# A minibinder for a CheW-like domain

The target is a CheW-like domain-containing protein from Oceanospirillaceae.

Target sequence: MDSQEITIDQENTLDISQIRHGFEVGSYPLLISEQTRAEVVKLPSICAIPSTPDWFSGFMNHRGETVPIYDLNKYLQVLNEKEEVQEWVLLIDDHPNTVGILLKDAPQSITDPEQLNEHAVGLPEIIKNTVSNVYGHKNNKWFEIDHRRLFLALKKQF

Starting binder: MKRKYFSKFNKAIKLLIKLQELAKDNPKYQKKAEKATPRFLRNIDDPELTEEFVDELEDLIEELQ

Backbone model:
């Protein structure tokens, strides 16, 4: 028992890397909870529903599940005409509760972000109210959001 | 395992689209379609409400045809 505890701690620190997938809505750098499954796919055909807000893109089929797709960039009005093409979908959560977000850029790998003891600032209120943790990575901040609270807030605005 | 829910869910979506199309020139039913769509979307995760929406939508479509 003597030195093994100290050695294990050092070796575990050296051997363990956390890779998070960061994505951007507008210029806002976001993370999904580590416990929540997420998958990135290239934008497929979407079945639009008439008389819905432009920030609700419709439904896509993913492995037999009909998944609602939200365009947060349109909701927040943070895209200009050059950025209106969104080629990716971030699929969040497990079947049968999967939801999707349109992305202009594929998520990036964030290696070993460090949790900060800070409050979220500089975010739109609908996103800020969902932030669970703030992380730092290479002098940048990333905001971990509770996606279920986010989509609940969006659903109330239909 | 949850095929019953998915079948009703997909049916509700198809019926909503059909109702919107059939109601284009009928202001009374256009308003009903416009109210039904957000109510469905707000409650998208509720299987019992989804079944009720299918029944409601089928009745409305029958009235229009």

Every structure and binding outcome here is predicted by computation, not measured.

## Helix 2 and the loop after it

Tighter or looser binding after the binder substitutions E34→I, L41→Q and I44→L? Much looser, by prediction, so the starting design remains the reference. There, L41 in helix 2 rests against the target's F56, F59 and F158, while I44 in the following loop meets target F59 and P68. Polar glutamine probably suits that aromatic patch poorly, though the variant cannot be placed reliably enough to tell.

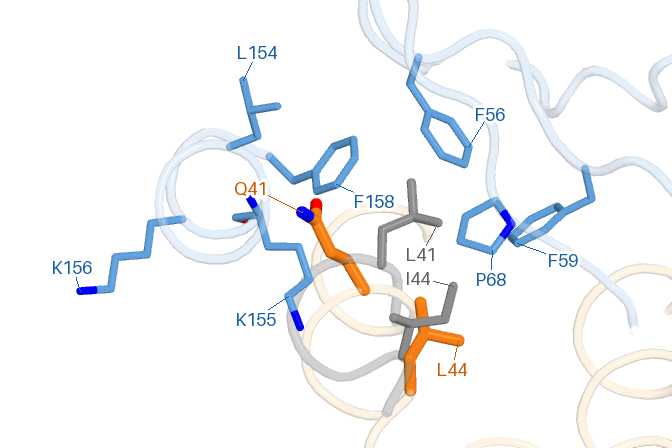
L41→Q and I44→L overlaid on the earlier pose near target F56, F59, P68 and F158, with old side chains gray, new ones orange and target residues blue. Throughout, dashed lines are the polar contacts of just the one model drawn; the text goes by what most predictions agree on, which may be fewer bonds.

Would you expect K2→R, L41→D and I44→R to destabilise the complex? Yes, it is likely destabilised. No dependable pose emerges, but two hydrophobic contact residues become charged, and burying a charge means stripping away its water at considerable cost.

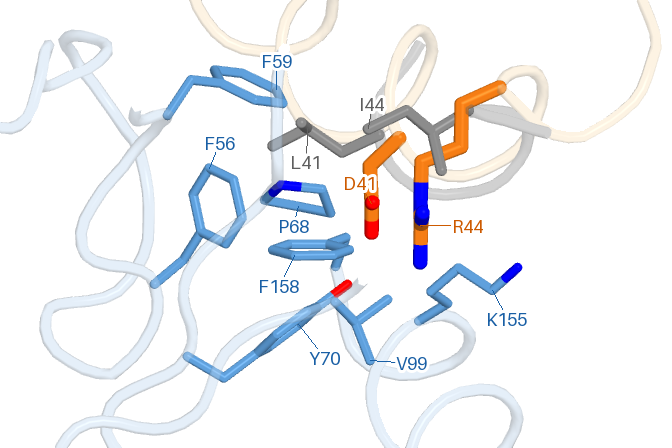
L41→D and I44→R overlaid on the earlier pose near target F56, F59, P68 and F158.

What do Y5→H and P38→N do to the interaction? They tighten it in the prediction, and this variant becomes the reference. Neither tyrosine nor histidine at binder position 5 keeps a steady hold on the target. N38 lies against target F158 as proline did, and binder I17 loses target I49. The contacts leave the gain unexplained.

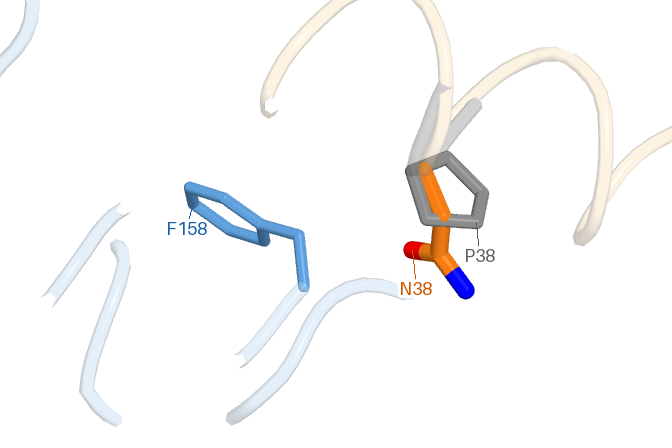
P38→N beside target F158.

## Around the target's P50 and F158

Is binding tighter or looser with F9→Y, Q20→L, N38→V and R42→Y? Far looser, the prediction says, with no trustworthy pose. In the reference, Q20 in helix 1 hydrogen-bonds to target S51 and the backbone of P50, and R42 in helix 2 bonds to the backbone of target F158. Leucine cannot make such bonds and tyrosine lacks arginine's charge and flexibility, so either may contribute.

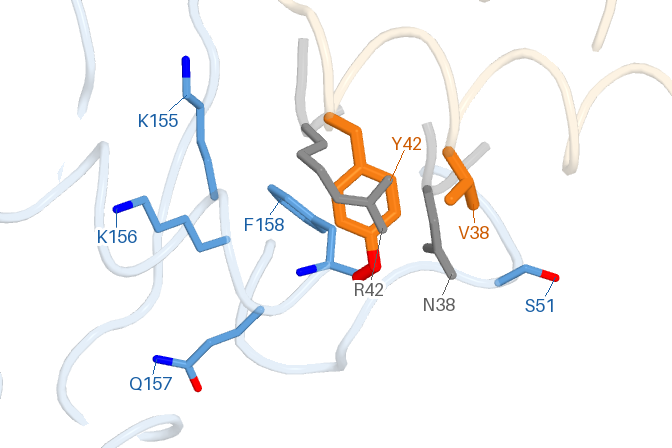
R42→Y and N38→V near target K155, Q157 and F158.

Should Q20→I with N38→D destabilise the complex? Yes, it likely does. Binder I20 still touches target P50 but gives up glutamine's hydrogen bonds. D38 stays against target F158, placing a negative charge beside a nonpolar ring. The trial cannot separate these possible costs.

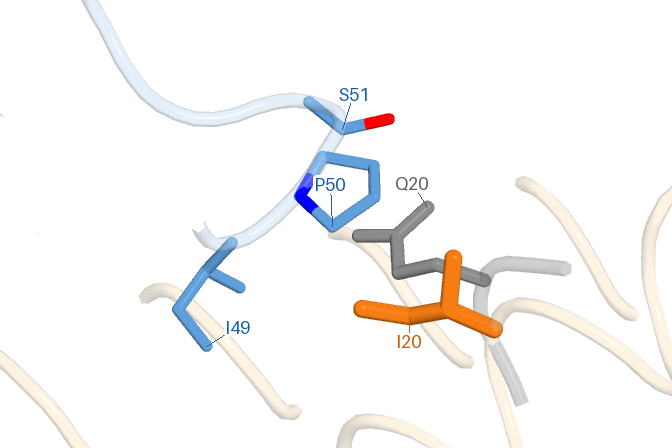
Q20→I beside target I49, P50 and S51.

Say what L16→Y, Q20→L, N38→S and R42→D do to the interaction. They are predicted to loosen it greatly, and the pose becomes uncertain. Binder L16 only grazed target I49, so tyrosine's fit there is unknown. More suggestive are the loss of the polar side chain at 20 and the charge reversal at 42, since aspartate cannot donate hydrogen bonds as arginine does.

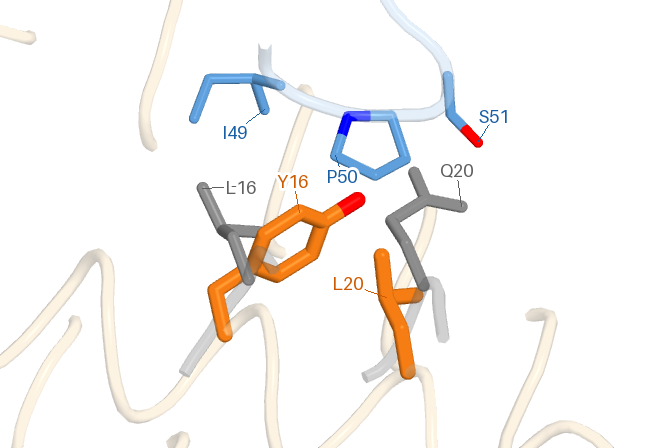
Q20→L and L16→Y near target I49, P50 and S51.

## The binder's loop and the neighbouring helices

Tighter or looser after K2→R, I13→V and D45→F? Tighter, as modelled, and these substitutions carry forward. In the binder's loop, D45 formed a salt bridge with target K155; F45 instead settles against target P68, P96, N97 and V99. Covering that largely nonpolar surface may be worth more than an exposed ion pair.

Helix 1 adjusts too, so the credit cannot be assigned. Binder position 2 moves from target P96 to H95, and the smaller V13 keeps target F59 while adding T66. Binder I17 gains target C47 and I49, although binder F9 loses target F59.

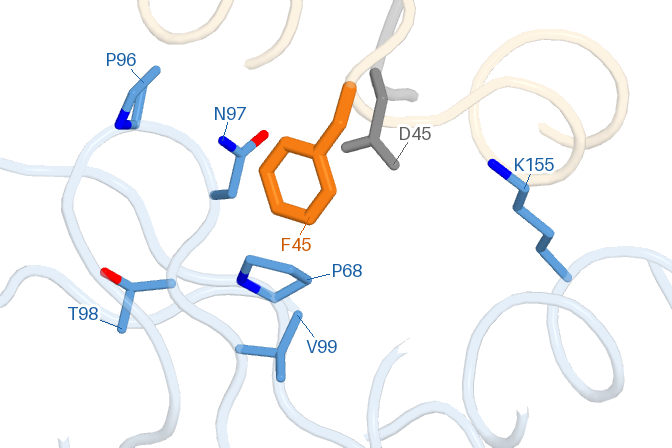
D45→F among target P68, P96, N97, V99 and K155.

Would Q20→M and T37→D destabilise the complex? Yes, severely, according to the prediction, which finds no reliable pose. Methionine cannot replace binder Q20's hydrogen bond to the backbone of target P50. T37 in helix 2 only brushed target I49, P50 and T52, and a carboxylate there might lack a compensating partner.

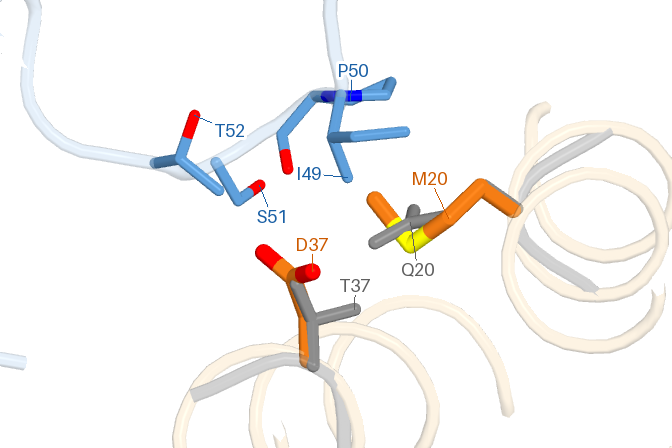
T37→D and Q20→M overlaid on the earlier pose near target I49, P50, S51 and T52.

How does the interaction respond to R2→Q, L41→Y, I44→G and F45→S? Predicted binding loosens sharply, and the binder shifts. Its Y41 keeps target F56 and F158 and reaches K155 and the backbone of L154, but leaves F59. Binder G44 and S45 merely skim the surface their larger predecessors covered, and Q2 loses target H95. Binder N10 also loses its hydrogen bond to target T66. The new contacts apparently cannot repay the lost hydrophobic packing.

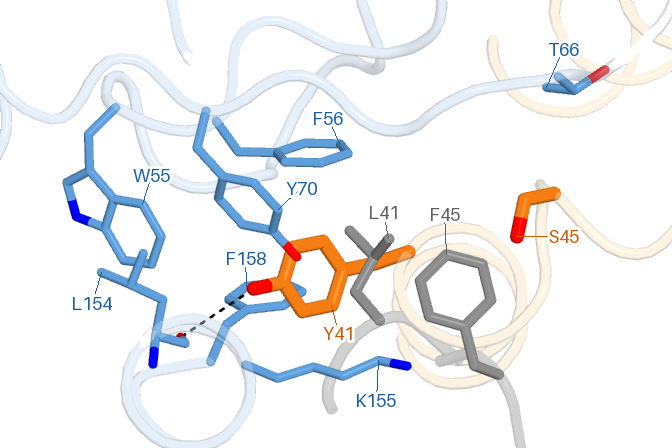
L41→Y and F45→S near target F56, T66, L154, K155 and F158.

## Helix 1 and the target's aromatic patch

Do R2→P, F9→M, L16→S and K28→E make binding tighter or looser? Neither, really, in the prediction, so the reference stays. Binder M9 lies on target T66 as phenylalanine did, suggesting that the ring is dispensable. Binder P2 lets go of target H95, S16 meets target I49, and position 28 still has no steady partner. Elsewhere binder N10 loses its bond to target T66 while binder F40 gains target F59; gains and losses may cancel.

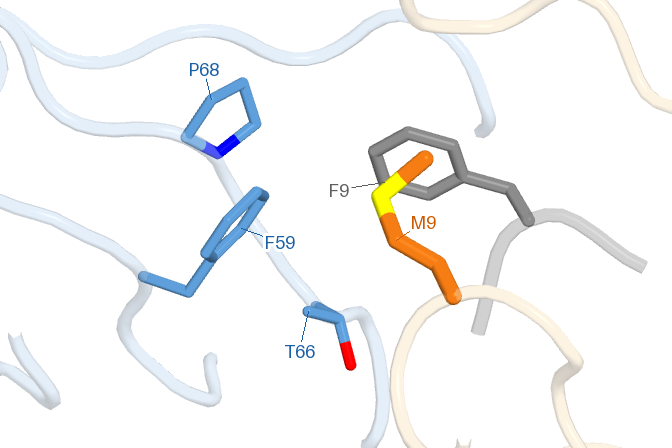
F9→M near target F59, T66 and P68.

Would you expect R2→Y, F9→W and L41→I to destabilise the complex? Yes, it is likely much less stable, and no convincing pose remains. Tryptophan may crowd target T66, and tyrosine replaces the arginine that touched target H95. Isoleucine is as hydrophobic as binder L41 but branches nearer the backbone, so it may fit the target's phenylalanines less well.

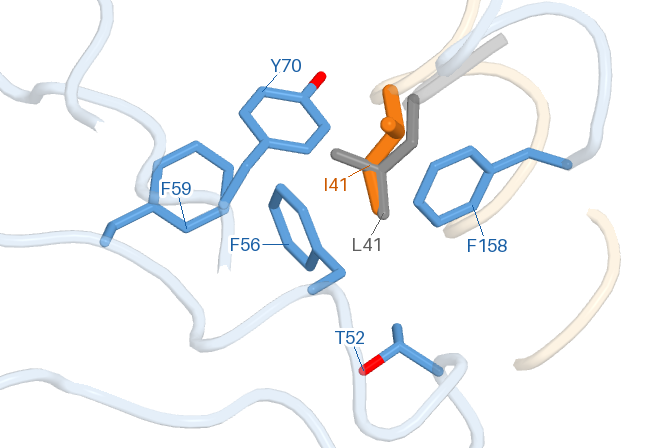
L41→I near target F56, F59 and F158.

Say what F6→N and Q20→H do to the interaction. They are predicted to tighten it, giving a new reference. Binder F6 no longer had a steady partner, whereas the smaller, polar N6 meets target H95. Binder H20 still lies against target P50 without glutamine's backbone hydrogen bond. That bond is evidently not essential, so the earlier nonpolar replacements may have suffered from their shape, their lack of polarity or their accompanying substitutions.

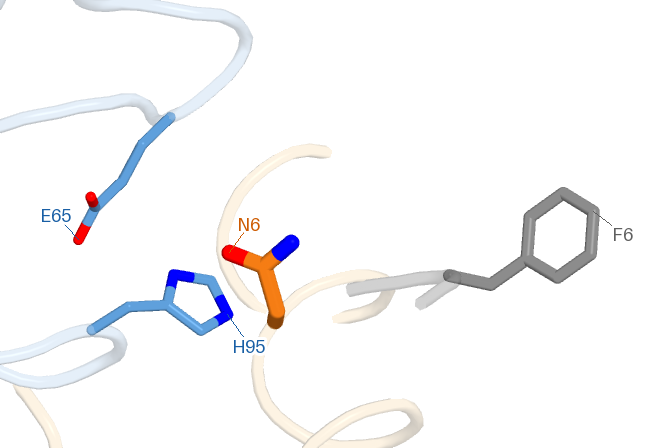
F6→N near target E65 and H95, with the old binder overlaid on the new pose.

Tighter or looser with V13→W, T37→L and R42→F? Much looser, as computed, with no credible pose. Binder V13 fitted against target F59 and T66, where tryptophan may be too bulky. Leucine enlarges binder position 37, and phenylalanine at 42 cannot hydrogen-bond to the backbone of target F158.

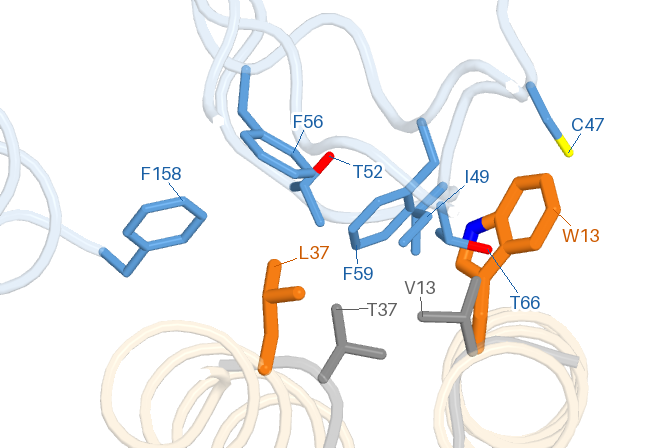
V13→W and T37→L near target I49, T52, F59 and T66.

Are M1→S, F9→K, L16→A and N38→L likely to destabilise the complex? No, it is likely stabilised, and the variant becomes the reference. Where binder F9 simply lay against target T66, K9 forms a salt bridge with target E65 and hydrogen-bonds to the backbones of T66 and P96. Binder N6 now bonds to the backbones of target G64 and T66 as well.

This polar network plausibly outweighs binder I17's loss of target C47 and I49. Binder L38 may also help, offering target F158 a nonpolar neighbour, while S1 and A16 make little or no contact.

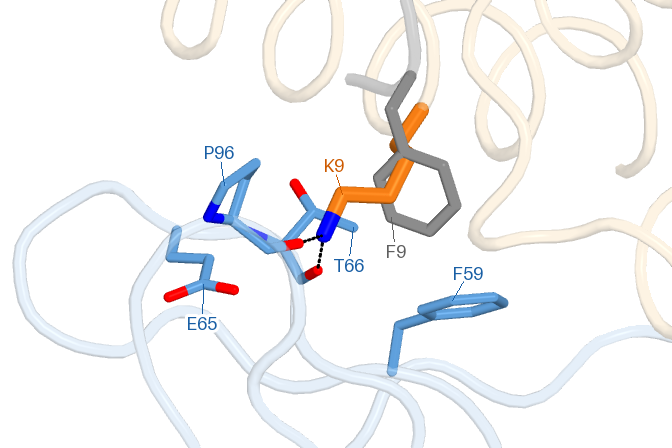
F9→K near target E65, T66 and P96.

## Around the target's F59 and P68

What happens to the interaction with H5→Y, F40→R and I44→L? It loosens greatly in the prediction. Binder Y5 touches target P96 as histidine did, but R40 abandons target F59, and L44 keeps F59 while losing P68. Binder N10 also loses its bond to target T66. Thinner coverage of the hydrophobic patch is a likely cause, even though binder F45 picks up target P68.

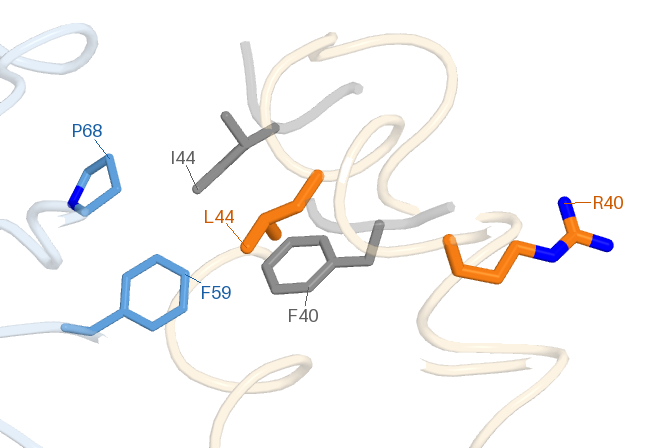
I44→L and F40→R near target F59 and P68.

Tighter or looser after L38→P and F45→L? Looser, by prediction, so the reference stands. Binder P38 still touches target F158, but L45 turns to target F59, P68 and F158, leaving N97 and V99. Binder F40 and L41 both lose target F59, and binder R42 loses its backbone hydrogen bond. Either substitution could be unsettling these neighbours.

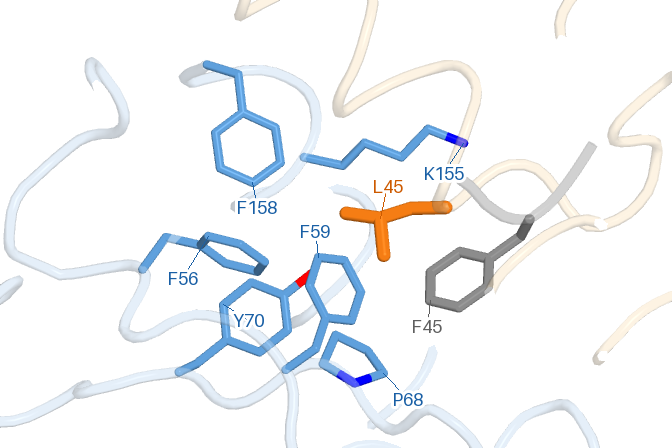
F45→L near target F59, P68 and F158, with the old binder overlaid on the new pose.

## The whole interface

The best design is the reference established by M1→S, F9→K, L16→A and N38→L. It is predicted to bind far better than the starting design, with a confidently modelled interface.

Final binder: SRRKHNSKKNKAVKLAIKLHELAKDNPKYQKKAEKATLRFLRNIFDPELTEEFVDELEDLIEELQ

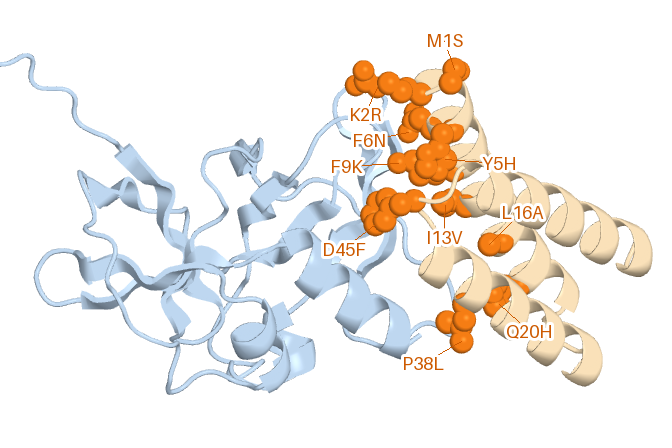
The final complex, with the target pale blue, the binder pale orange and side chains that differ from the start as orange spheres.

What does this target want? Substitutions always came in groups, so preferences at single positions are inferences. Over the target's F56, F59, P68 and F158, the predictions favor a well-fitted hydrophobic cluster of binder V13, L38, F40, L41 and I44, with F45 extending to target N97 and V99.

Along the target's G64, E65, T66, H95 and P96, they favor polar side chains from helix 1: N6 and N10 for hydrogen bonds, and K9 for those and a salt bridge. They also favor keeping binder R42 at the backbone of target F158 and a polar residue, histidine or glutamine, at binder position 20 against target P50.

The predictions argue against charges at binder positions 40, 41 and 44, tiny side chains at 44 and 45, tryptophan at 9 or 13, and aliphatic replacements at 20. Even swapping leucine and isoleucine at 41 or 44 appears only in much weaker predicted binders, suggesting that shape matters here as well as hydrophobicity.